The surface this nanobody covers is a mostly helical patch on a putative sterol carrier protein, rich in methionine and alanine and edged by loops and polar side chains. Structures and outcomes here are computed rather than measured, with each effect judged by comparing predicted interfaces.

Target: MYEPFSEAWAKAYCEALNANEAYRQAAATWEGAIVLAVEADPALGLEEKRGIYLDLHHGQCRGARQASPEDFEQAPYVITADARTWKELTEGVMDPVSALMRGKLKLEKGDMAALAGYMMAALELTNTARQVPTLYPEGL

Starting nanobody: QVQLQESGGGLVQAGGSLRLSCAASGSVTSFDALTWYRQAPGKQREWVATMFSDDEKFYASSVEGRFTLSRDNAKNTVYLQMNSLKPEDTAVYYCNLYWDSTFYWGQGTQVTVSS

This is the structural model for those sequences.
Amino acid sequence: MYEPFSEAWAKAYCEALNANEAYRQAAATWEGAIVLAVEADPALGLEEKRGIYLDLHHGQCRGARQASPEDFEQAPYVITADARTWKELTEGVMDPVSALMRGKLKLEKGDMAALAGYMMAALELTNTARQVPTLYPEGL
Amino acid sequence: QVQLQESGGGLVQAGGSLRLSCAASGSVTSFDALTWYRQAPGKQREWVATMFSDDEKFYASSVEGRFTLSRDNAKNTVYLQMNSLKPEDTAVYYCNLYWDSTFYWGQGTQVTVSS
């Protein structure tokens, strides 16, 4: 079991993406690293925003790490949501297209037009996250 | 069951126009997103344009200004108006519907632009 948005979780997620043929096909032309971030929530023990950096390229995850402040500034895409939203996405209760439209997923950095072209890849990203054994904080 | 049927493809001279249709049938009552992709022989499928349920529209840079999305809700159909066509627009064009947390594909319609 991995702590969500930890270094170990990011690496396990990257490995799972590389094993997902549907992701590879859907993201075959994608170029651009993505930071996925959870908003701070002191009630859940998240005193500050936490992110993972995913080096995504042509359907491959070439590496992953817990995101540094420099990663937040340099990555071409930063996507943020609260912890409840990330859990609902990975559980299949909420889909990433609807979450973007309703403002539950926020594109803080990057190009919405580029994301619009990769909605199948976005779905497979969230489906793949569900496959990572995750220890959620109590209260979720 | 959801079914998608593309139509409107064909052979056209460079500078000409075509209008593609993607008609949805079956249990579809709406869509969250409808996307056009294209695939030229020997190349990866590439994104062309997407319409969201709130009529927000996005286009690949290679087609922006030349291609226009529209829809007819009564016919459950989305259109791609393609103007100022170039030989590099030659491809099979596929529509892709995102609805009820599921993606659906059409079978494709051929567009050939002669020089």
């Amino acid at each position: 079991m991995y702590e969500p948005f930890s270094e170990a979780w990011a690496k396990a997620y990257c490995e799972a993406l590389n094993a997902n043929e549907a992701y590879r096909q859907a993201a075959a032309t994608w170029e651009g690293a993505i930071v996925l971030a959870v908003e701070a929530d002191p009630a859940l023990g998240l005193e500050e925003k936490r992110g993972i950096y995913l080096d995504l390229h042509h359907g491959q995850c070439r590496g992953a790490r817990q995101a540094s402040p420099e990663d937040f500034e340099q990555a071409p895409y930063v996507i943020t949501a609260d912890a409840r939203t990330w859990k609902e996405l990975t559980e299949g209760v909420m889909d990433p297209v609807s979450a973007l439209m309703r403002g539950k997923l926020k594109l803080e950095k990057g190009d919405m037009a580029a994301l619009a072209g990769y909605m199948m890849a976005a779905l497979e990203l969230t489906n793949t996250a569900r496959q990572v054994p995750t220890l959620y904080p109590e209260g979720l | 069951q959801v079914q998608l049927q593309e139509s409107g493809g064909g052979l056209v001279q460079a500078g000409g126009s075509l209008r593609l249709s993607c008609a949805a049938s079956g249990s579809v009552t709406s869509f969250d997103a409808l996307t056009w992709y294209r695939q030229a022989p020997g190349k990866q499928r590439e994104w062309v344009a997407t319409m969201f349920s709130d009529d927000e529209k996005f286009y690949a840079s290679s087609v922006e200004g030349r291609f226009t999305l529209s829809r007819d809700n009564a016919k459950n159909t989305v259109y791609l108006q393609m103007n100022s066509l170039k030989p590099e627009d030659t491809a099979v064009y596929y529509c892709n519907l995102y609805w009820d947390s599921t993606f659906y594909w059409g079978q494709g319609t051929q567009v050939t632009v002669s020089s």

Residues are numbered sequentially along each chain, without an antibody numbering scheme. Every mutation is in the nanobody, and each mutant is compared with the parent, the best design so far.

Q: What does Asp32Glu do in CDR1?

A: It is predicted to be tolerated. Asp32 lies near the like-charged Asp95 of the target, and glutamate adds length while keeping that charge. The mutant's pose is uncertain, and the parent stays.

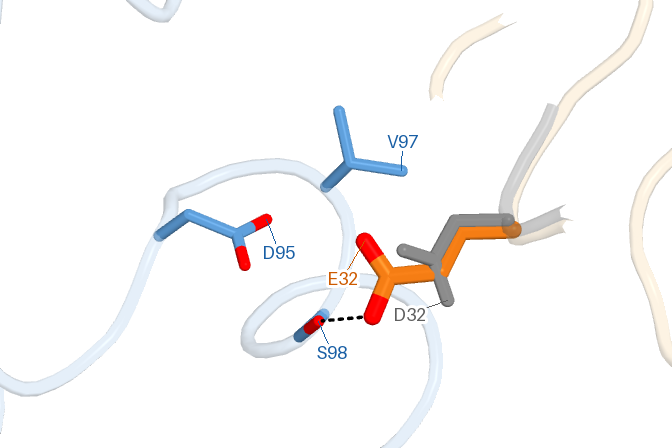
Asp32Glu near target Asp95, Val97 and Ser98, with the old side chain gray, the new one orange and target residues blue. Dashes in these pictures mark polar contacts in a single prediction; only those that persist from model to model count as bonds in the text.

Q: How do Tyr98Lys and Phe103Glu fare together in CDR3?

A: The mutant is predicted to bind more weakly and is set aside. Tyr98 hydrogen-bonds to target Asp95 and rests against Val97, while Phe103 covers target Met119, Met120 and Leu123. No reliable pose emerges, but charges are plausibly poor substitutes for rings on these nonpolar side chains.

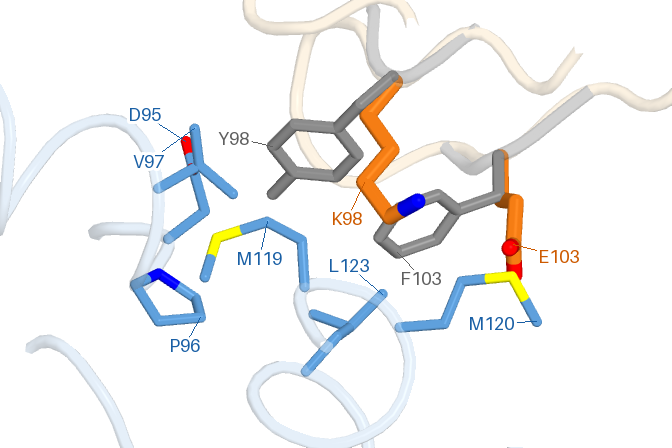
Tyr98Lys and Phe103Glu overlaid on the parent's pose, near target Asp95, Val97, Met119, Met120 and Leu123.

Q: What about Asn96Thr, also in CDR3?

A: Predicted binding is essentially unchanged, so Asn96 stays. It only grazes target Met120, perhaps leaving little to lose, though the threonine cannot be placed with confidence.

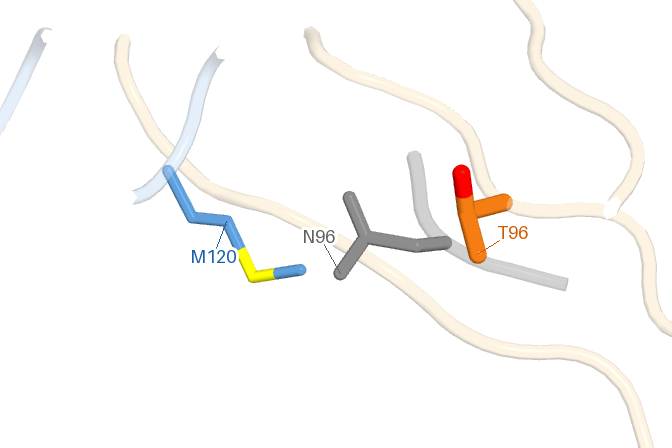
Asn96Thr beside target Met120.

Q: What follows from Ser53Thr with Phe58Leu in CDR2?

A: The pair is predicted to be damaging and is dropped. Ser53 merely brushes target Met101, whereas Phe58 lies across target Met112, Ala113 and Ala116. Leucine may cover that patch less well, but the pose is doubtful and neither mutation is isolated.

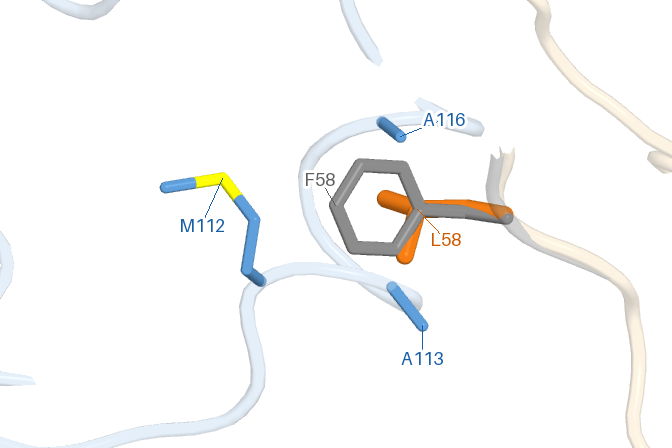
Phe58Leu overlaid on the parent's pose, by target Met112, Ala113 and Ala116.

Q: How does Thr50Ala with Phe103Trp compare?

A: This mutant is predicted to bind more weakly, and the parent stands. Thr50, in CDR2, touches target Ala116 and hydrogen-bonds to its backbone, a bond the alanine side chain cannot make. Tryptophan also brings extra bulk to target Met119, Met120 and Leu123. Either could be responsible, and the model gives no dependable pose.

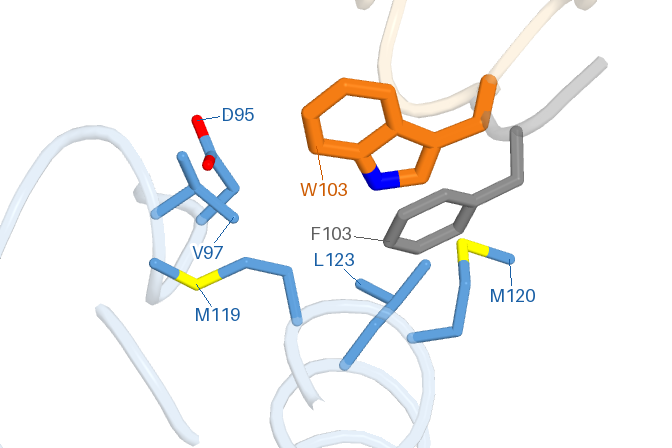
Phe103Trp near target Met119, Met120 and Leu123.

Q: What happens with Phe52Leu and Phe103Ser?

A: Together they are predicted to be damaging, and neither is kept. Phe52, in CDR2, nestles among target Val97, Met101, Ala116 and Met119, next to the patch under Phe103. Replacing both rings with smaller groups probably strips away hydrophobic contact, although the resulting pose is unsettled.

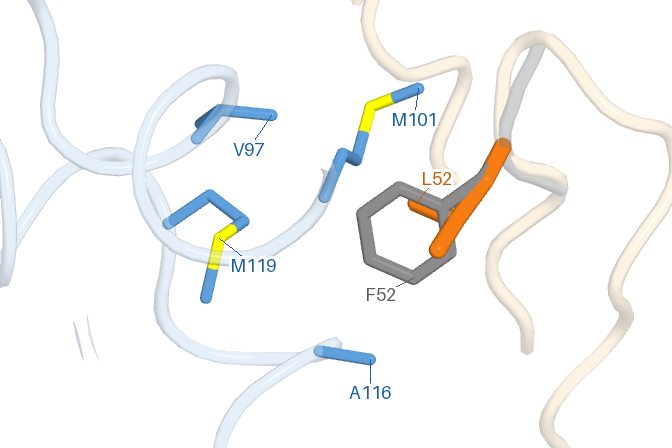
Phe52Leu overlaid on the parent's pose, among target Val97, Met101, Ala116 and Met119.

Q: And Ala33Phe with Thr50Trp?

A: Weaker binding is predicted, so the parent remains. Ala33, in CDR1, just reaches target Val97, and Thr50 sits against target Ala116. Two large rings may crowd this space, and the threonine hydroxyl is lost, but there is no trustworthy pose to confirm either explanation.

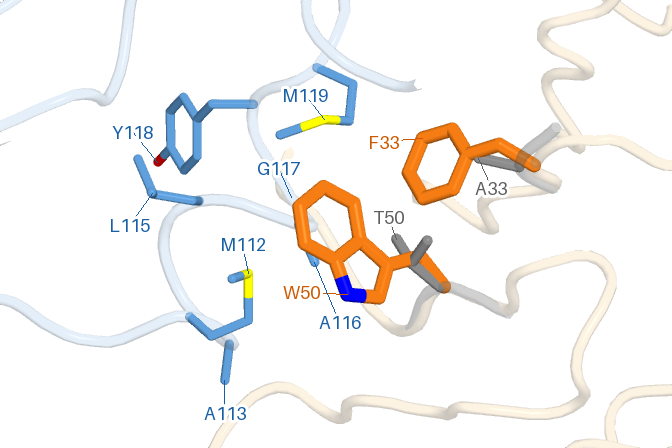
Thr50Trp and Ala33Phe overlaid on the parent's pose, near target Ala116, Gly117 and Met119.

Q: What is the effect of Tyr98Phe?

A: The mutant is predicted to bind more tightly and becomes the parent. Phenylalanine gives up the hydrogen bond to target Asp95 but still lies against Asp95 and Val97. The ring seems to be what counts, and the hydroxyl's bond may not have repaid the cost of shedding water.

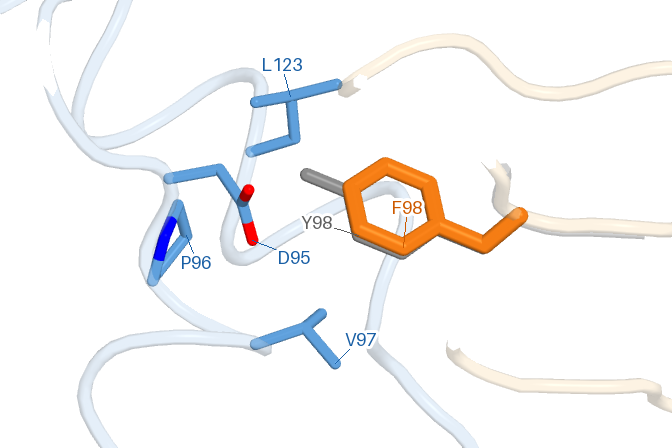
Tyr98Phe beside target Asp95, Pro96, Val97 and Leu123.

Q: Where does Thr50Ser lead?

A: It is predicted to be damaging and is not adopted. In this parent, Thr50 makes only light contact with target Ala116 and Met119, which hardly explains the loss, and the mutant's pose is unclear. Serine keeps the hydroxyl, so threonine's methyl group may help fill the space or orient the side chain.

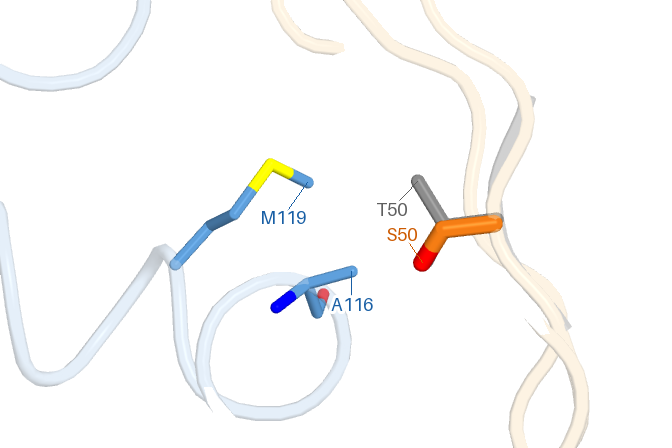
Thr50Ser overlaid on the parent's pose, by target Ala116 and Met119.

Q: What do Asp32Gln and Ser53Gly do together?

A: They are predicted to be advantageous, and both carry forward. Asp32 only skims target Ser98 and Met101, whereas Gln32 hydrogen-bonds to target Asp95 and Ser98. Gly53 loses serine's faint contact with target Met101. A neutral amide plausibly suits the neighboring acid better than a carboxylate does, though the glycine may share the credit.

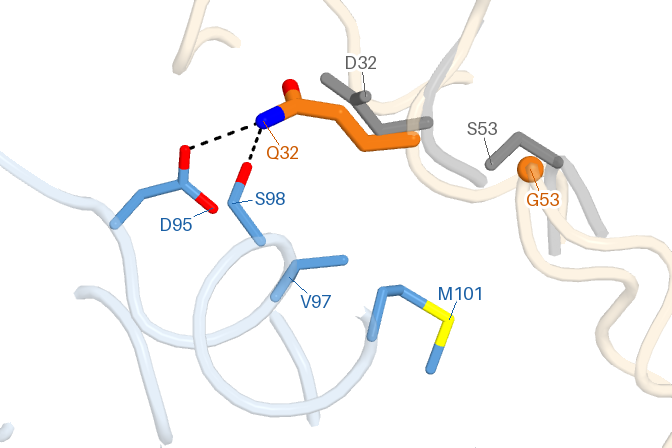
Asp32Gln and Ser53Gly near target Asp95, Val97, Ser98 and Met101.

Q: What comes of Thr50Ser with Tyr59Trp in CDR2?

A: The mutant is predicted to bind far more weakly and is discarded. In this parent, Thr50 hydrogen-bonds to the backbone of target Ala116, and Tyr59 scarcely meets target Ala113. Serine was already unfavorable alone, but with a different parent and no firm pose, tryptophan's share is unknown.

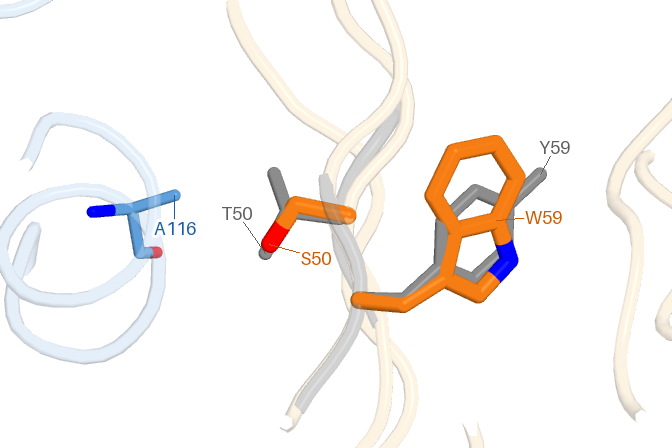
Thr50Ser and Tyr59Trp overlaid on the parent's pose, with target Ala116.

Q: How does Phe58Trp fare?

A: It is predicted to be severely damaging, so Phe58 stays. The phenyl ring fits against target Met112, Ala113 and Ala116, while the tryptophan mutant finds no convincing pose. Taken with the earlier leucine mutant, this suggests that shape matters here as well as hydrophobicity.

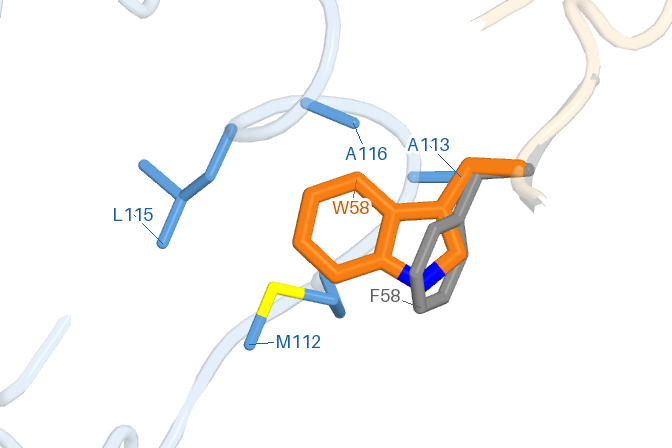
Phe58Trp overlaid on the parent's pose, near target Met112, Ala113, Leu115 and Ala116.

Q: What about Glu56Arg in CDR2 with Ser101Arg in CDR3?

A: Tighter binding is predicted, and this mutant becomes the parent. Ser101 barely reaches target Asp95 and Leu123, but Arg101 hydrogen-bonds to the backbone of target Gly92 and Val93 and leans on Val93. Arg56 brushes target Leu100 and Met101, where glutamate had no lasting contact. Arginine's reach and hydrogen-bond donors seem suited to backbone carbonyls, though the two mutations are not tested separately.

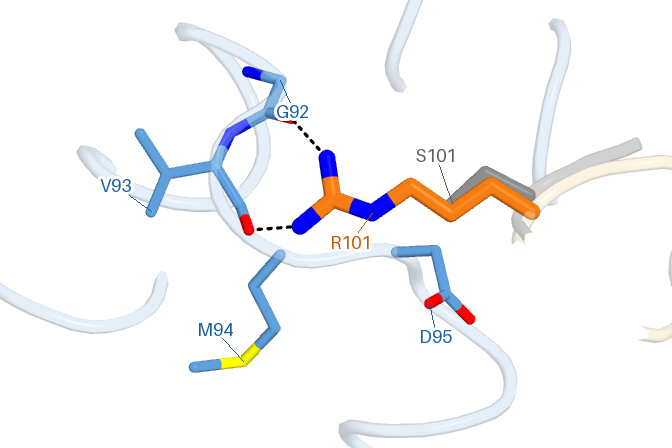
Ser101Arg beside target Gly92, Val93, Met94 and Asp95.

Q: What does Phe103Met do?

A: The mutant is predicted to bind much more weakly and is left behind. Methionine is nonpolar, like the target's Met119, Met120 and Leu123, yet no reliable pose results. This lone mutation suggests that the flat, rigid phenyl ring provides a fit that a flexible chain cannot.

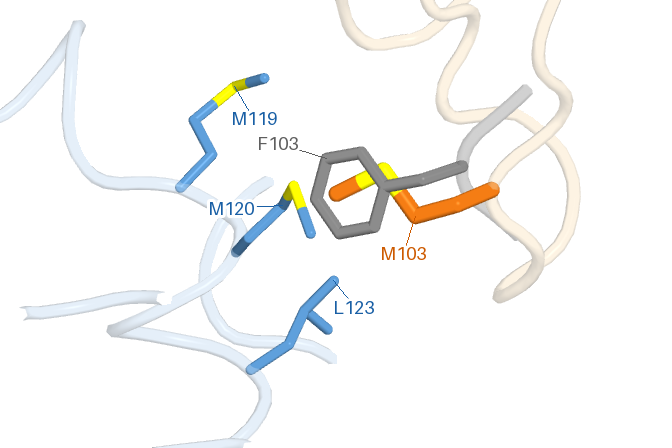
Phe103Met by target Met119, Met120 and Leu123.

Q: And Gly53Ala with Phe103Leu?

A: The combination is predicted to be strongly damaging and is dropped. Gly53 lies at the fringe of target Met101, and Phe103 again loses its ring over target Met119, Met120 and Leu123. The methionine result makes leucine the likelier cause, but the pose is uncertain and alanine may contribute.

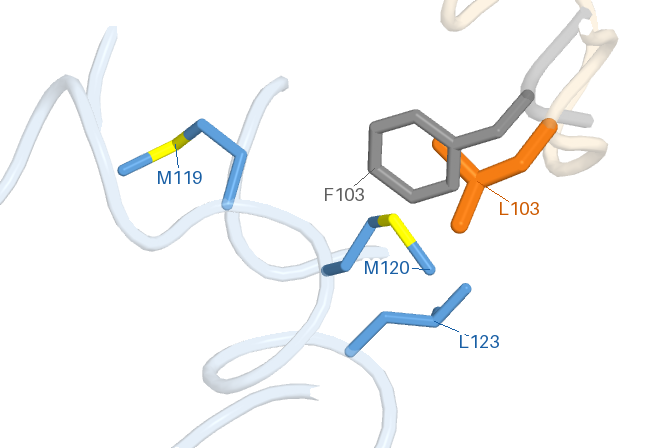
Phe103Leu by target Met119, Met120 and Leu123.

Q: What is the result of Asp100Arg in CDR3?

A: It is predicted to be tolerated, with no clear gain, so Asp100 stays. Neither side chain makes steady contact with the target, which probably explains why reversing the charge matters so little.

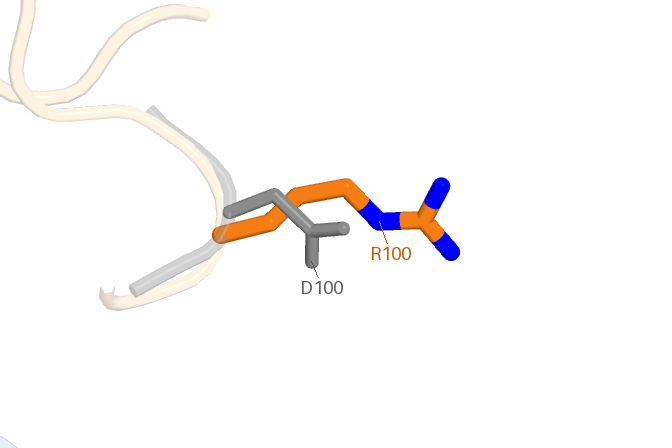
Asp100Arg, with no target residue close enough to draw.

Q: How do Ala33Gly and the CDR3 mutation Trp99Leu compare with the parent?

A: The mutant is predicted to bind more tightly and takes the parent's place. In that parent Ala33 presses on target Met119, which Gly33 only grazes, and neither residue at position 99 holds a contact. Elsewhere, Gln32 settles against target Val97 and loses its bond to Ser98. Arg101 trades its bond to the target's Val93 backbone for one to Asn127 and rests on Gly92. The mutated sites' own contacts do not explain the gain, which may come from the loops resettling.

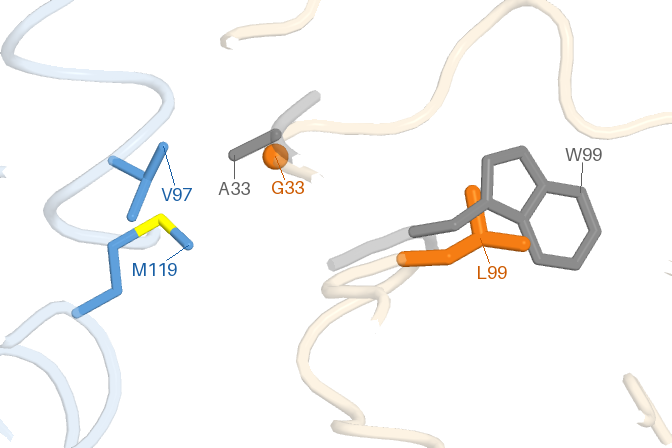
Ala33Gly and Trp99Leu, with target Val97 and Met119.

Q: What happens with Phe52Val and Gly53Leu?

A: Far weaker binding is predicted, and the parent is retained. Valine probably cannot span target Val97, Met101, Ala116 and Met119 as Phe52 does, and leucine adds bulk where Gly53 just touches Met101. The pose is unreliable, and the two effects cannot be separated.

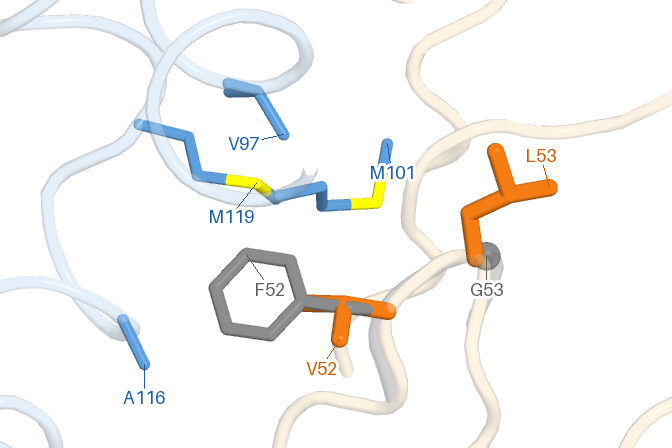
Phe52Val and Gly53Leu overlaid on the parent's pose, near target Val97, Met101, Ala116 and Met119.

The best design overall carries Asp32Gln, Ala33Gly, Ser53Gly, Glu56Arg, Tyr98Phe, Trp99Leu and Ser101Arg. It is predicted to bind far more tightly than the starting nanobody, and its interface is modelled with confidence.

Final nanobody: QVQLQESGGGLVQAGGSLRLSCAASGSVTSFQGLTWYRQAPGKQREWVATMFGDDRKFYASSVEGRFTLSRDNAKNTVYLQMNSLKPEDTAVYYCNLFLDRTFYWGQGTQVTVSS

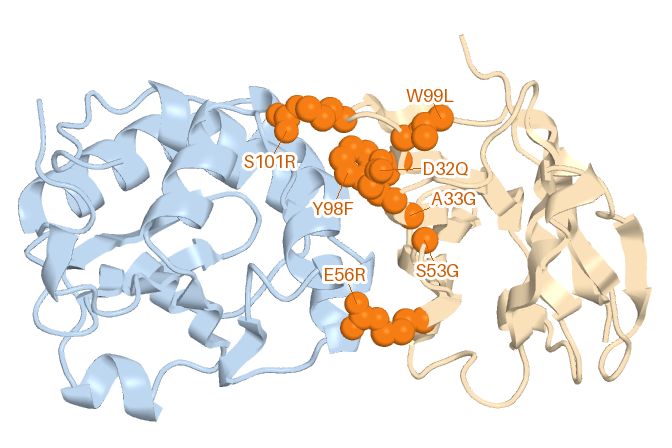
The final complex, with the target pale blue, the nanobody pale orange and side chains that differ from the start as orange spheres.

For this target, the predictions favor phenyl rings spread over the hydrophobic helices. Nanobody Phe52 sits among target Val97, Met101, Ala116 and Met119, Phe58 on Met112, Ala113 and Ala116, Phe98 on Asp95, Val97 and Leu123, and Phe103 on Met119, Met120 and Leu123. Threonine is preferred at nanobody position 50, where it bonds to the backbone of target Ala116. The framework adds aromatic cover, untested by mutation, with Trp47 on target Ala113, Ala116 and Gly117, and Tyr37 and Trp105 on Met120.

At the rim, the favored design has neutral glutamine at position 32, finally resting on target Val97 and Met101, and glycines at 33 and 53. Its Arg101 bonds to the backbone of target Gly92 and Met94 and to Asn127, despite the like charge of target Arg130 nearby. Each of these arrived with a second mutation, so its individual value is less certain.

The predictions argue against changing Thr50, even to serine, and against replacing Phe58 or Phe103, even with other hydrophobic residues. Shrinking Phe52 and putting a charge at position 98 or 103 also look unfavorable, though that evidence comes only from paired mutations.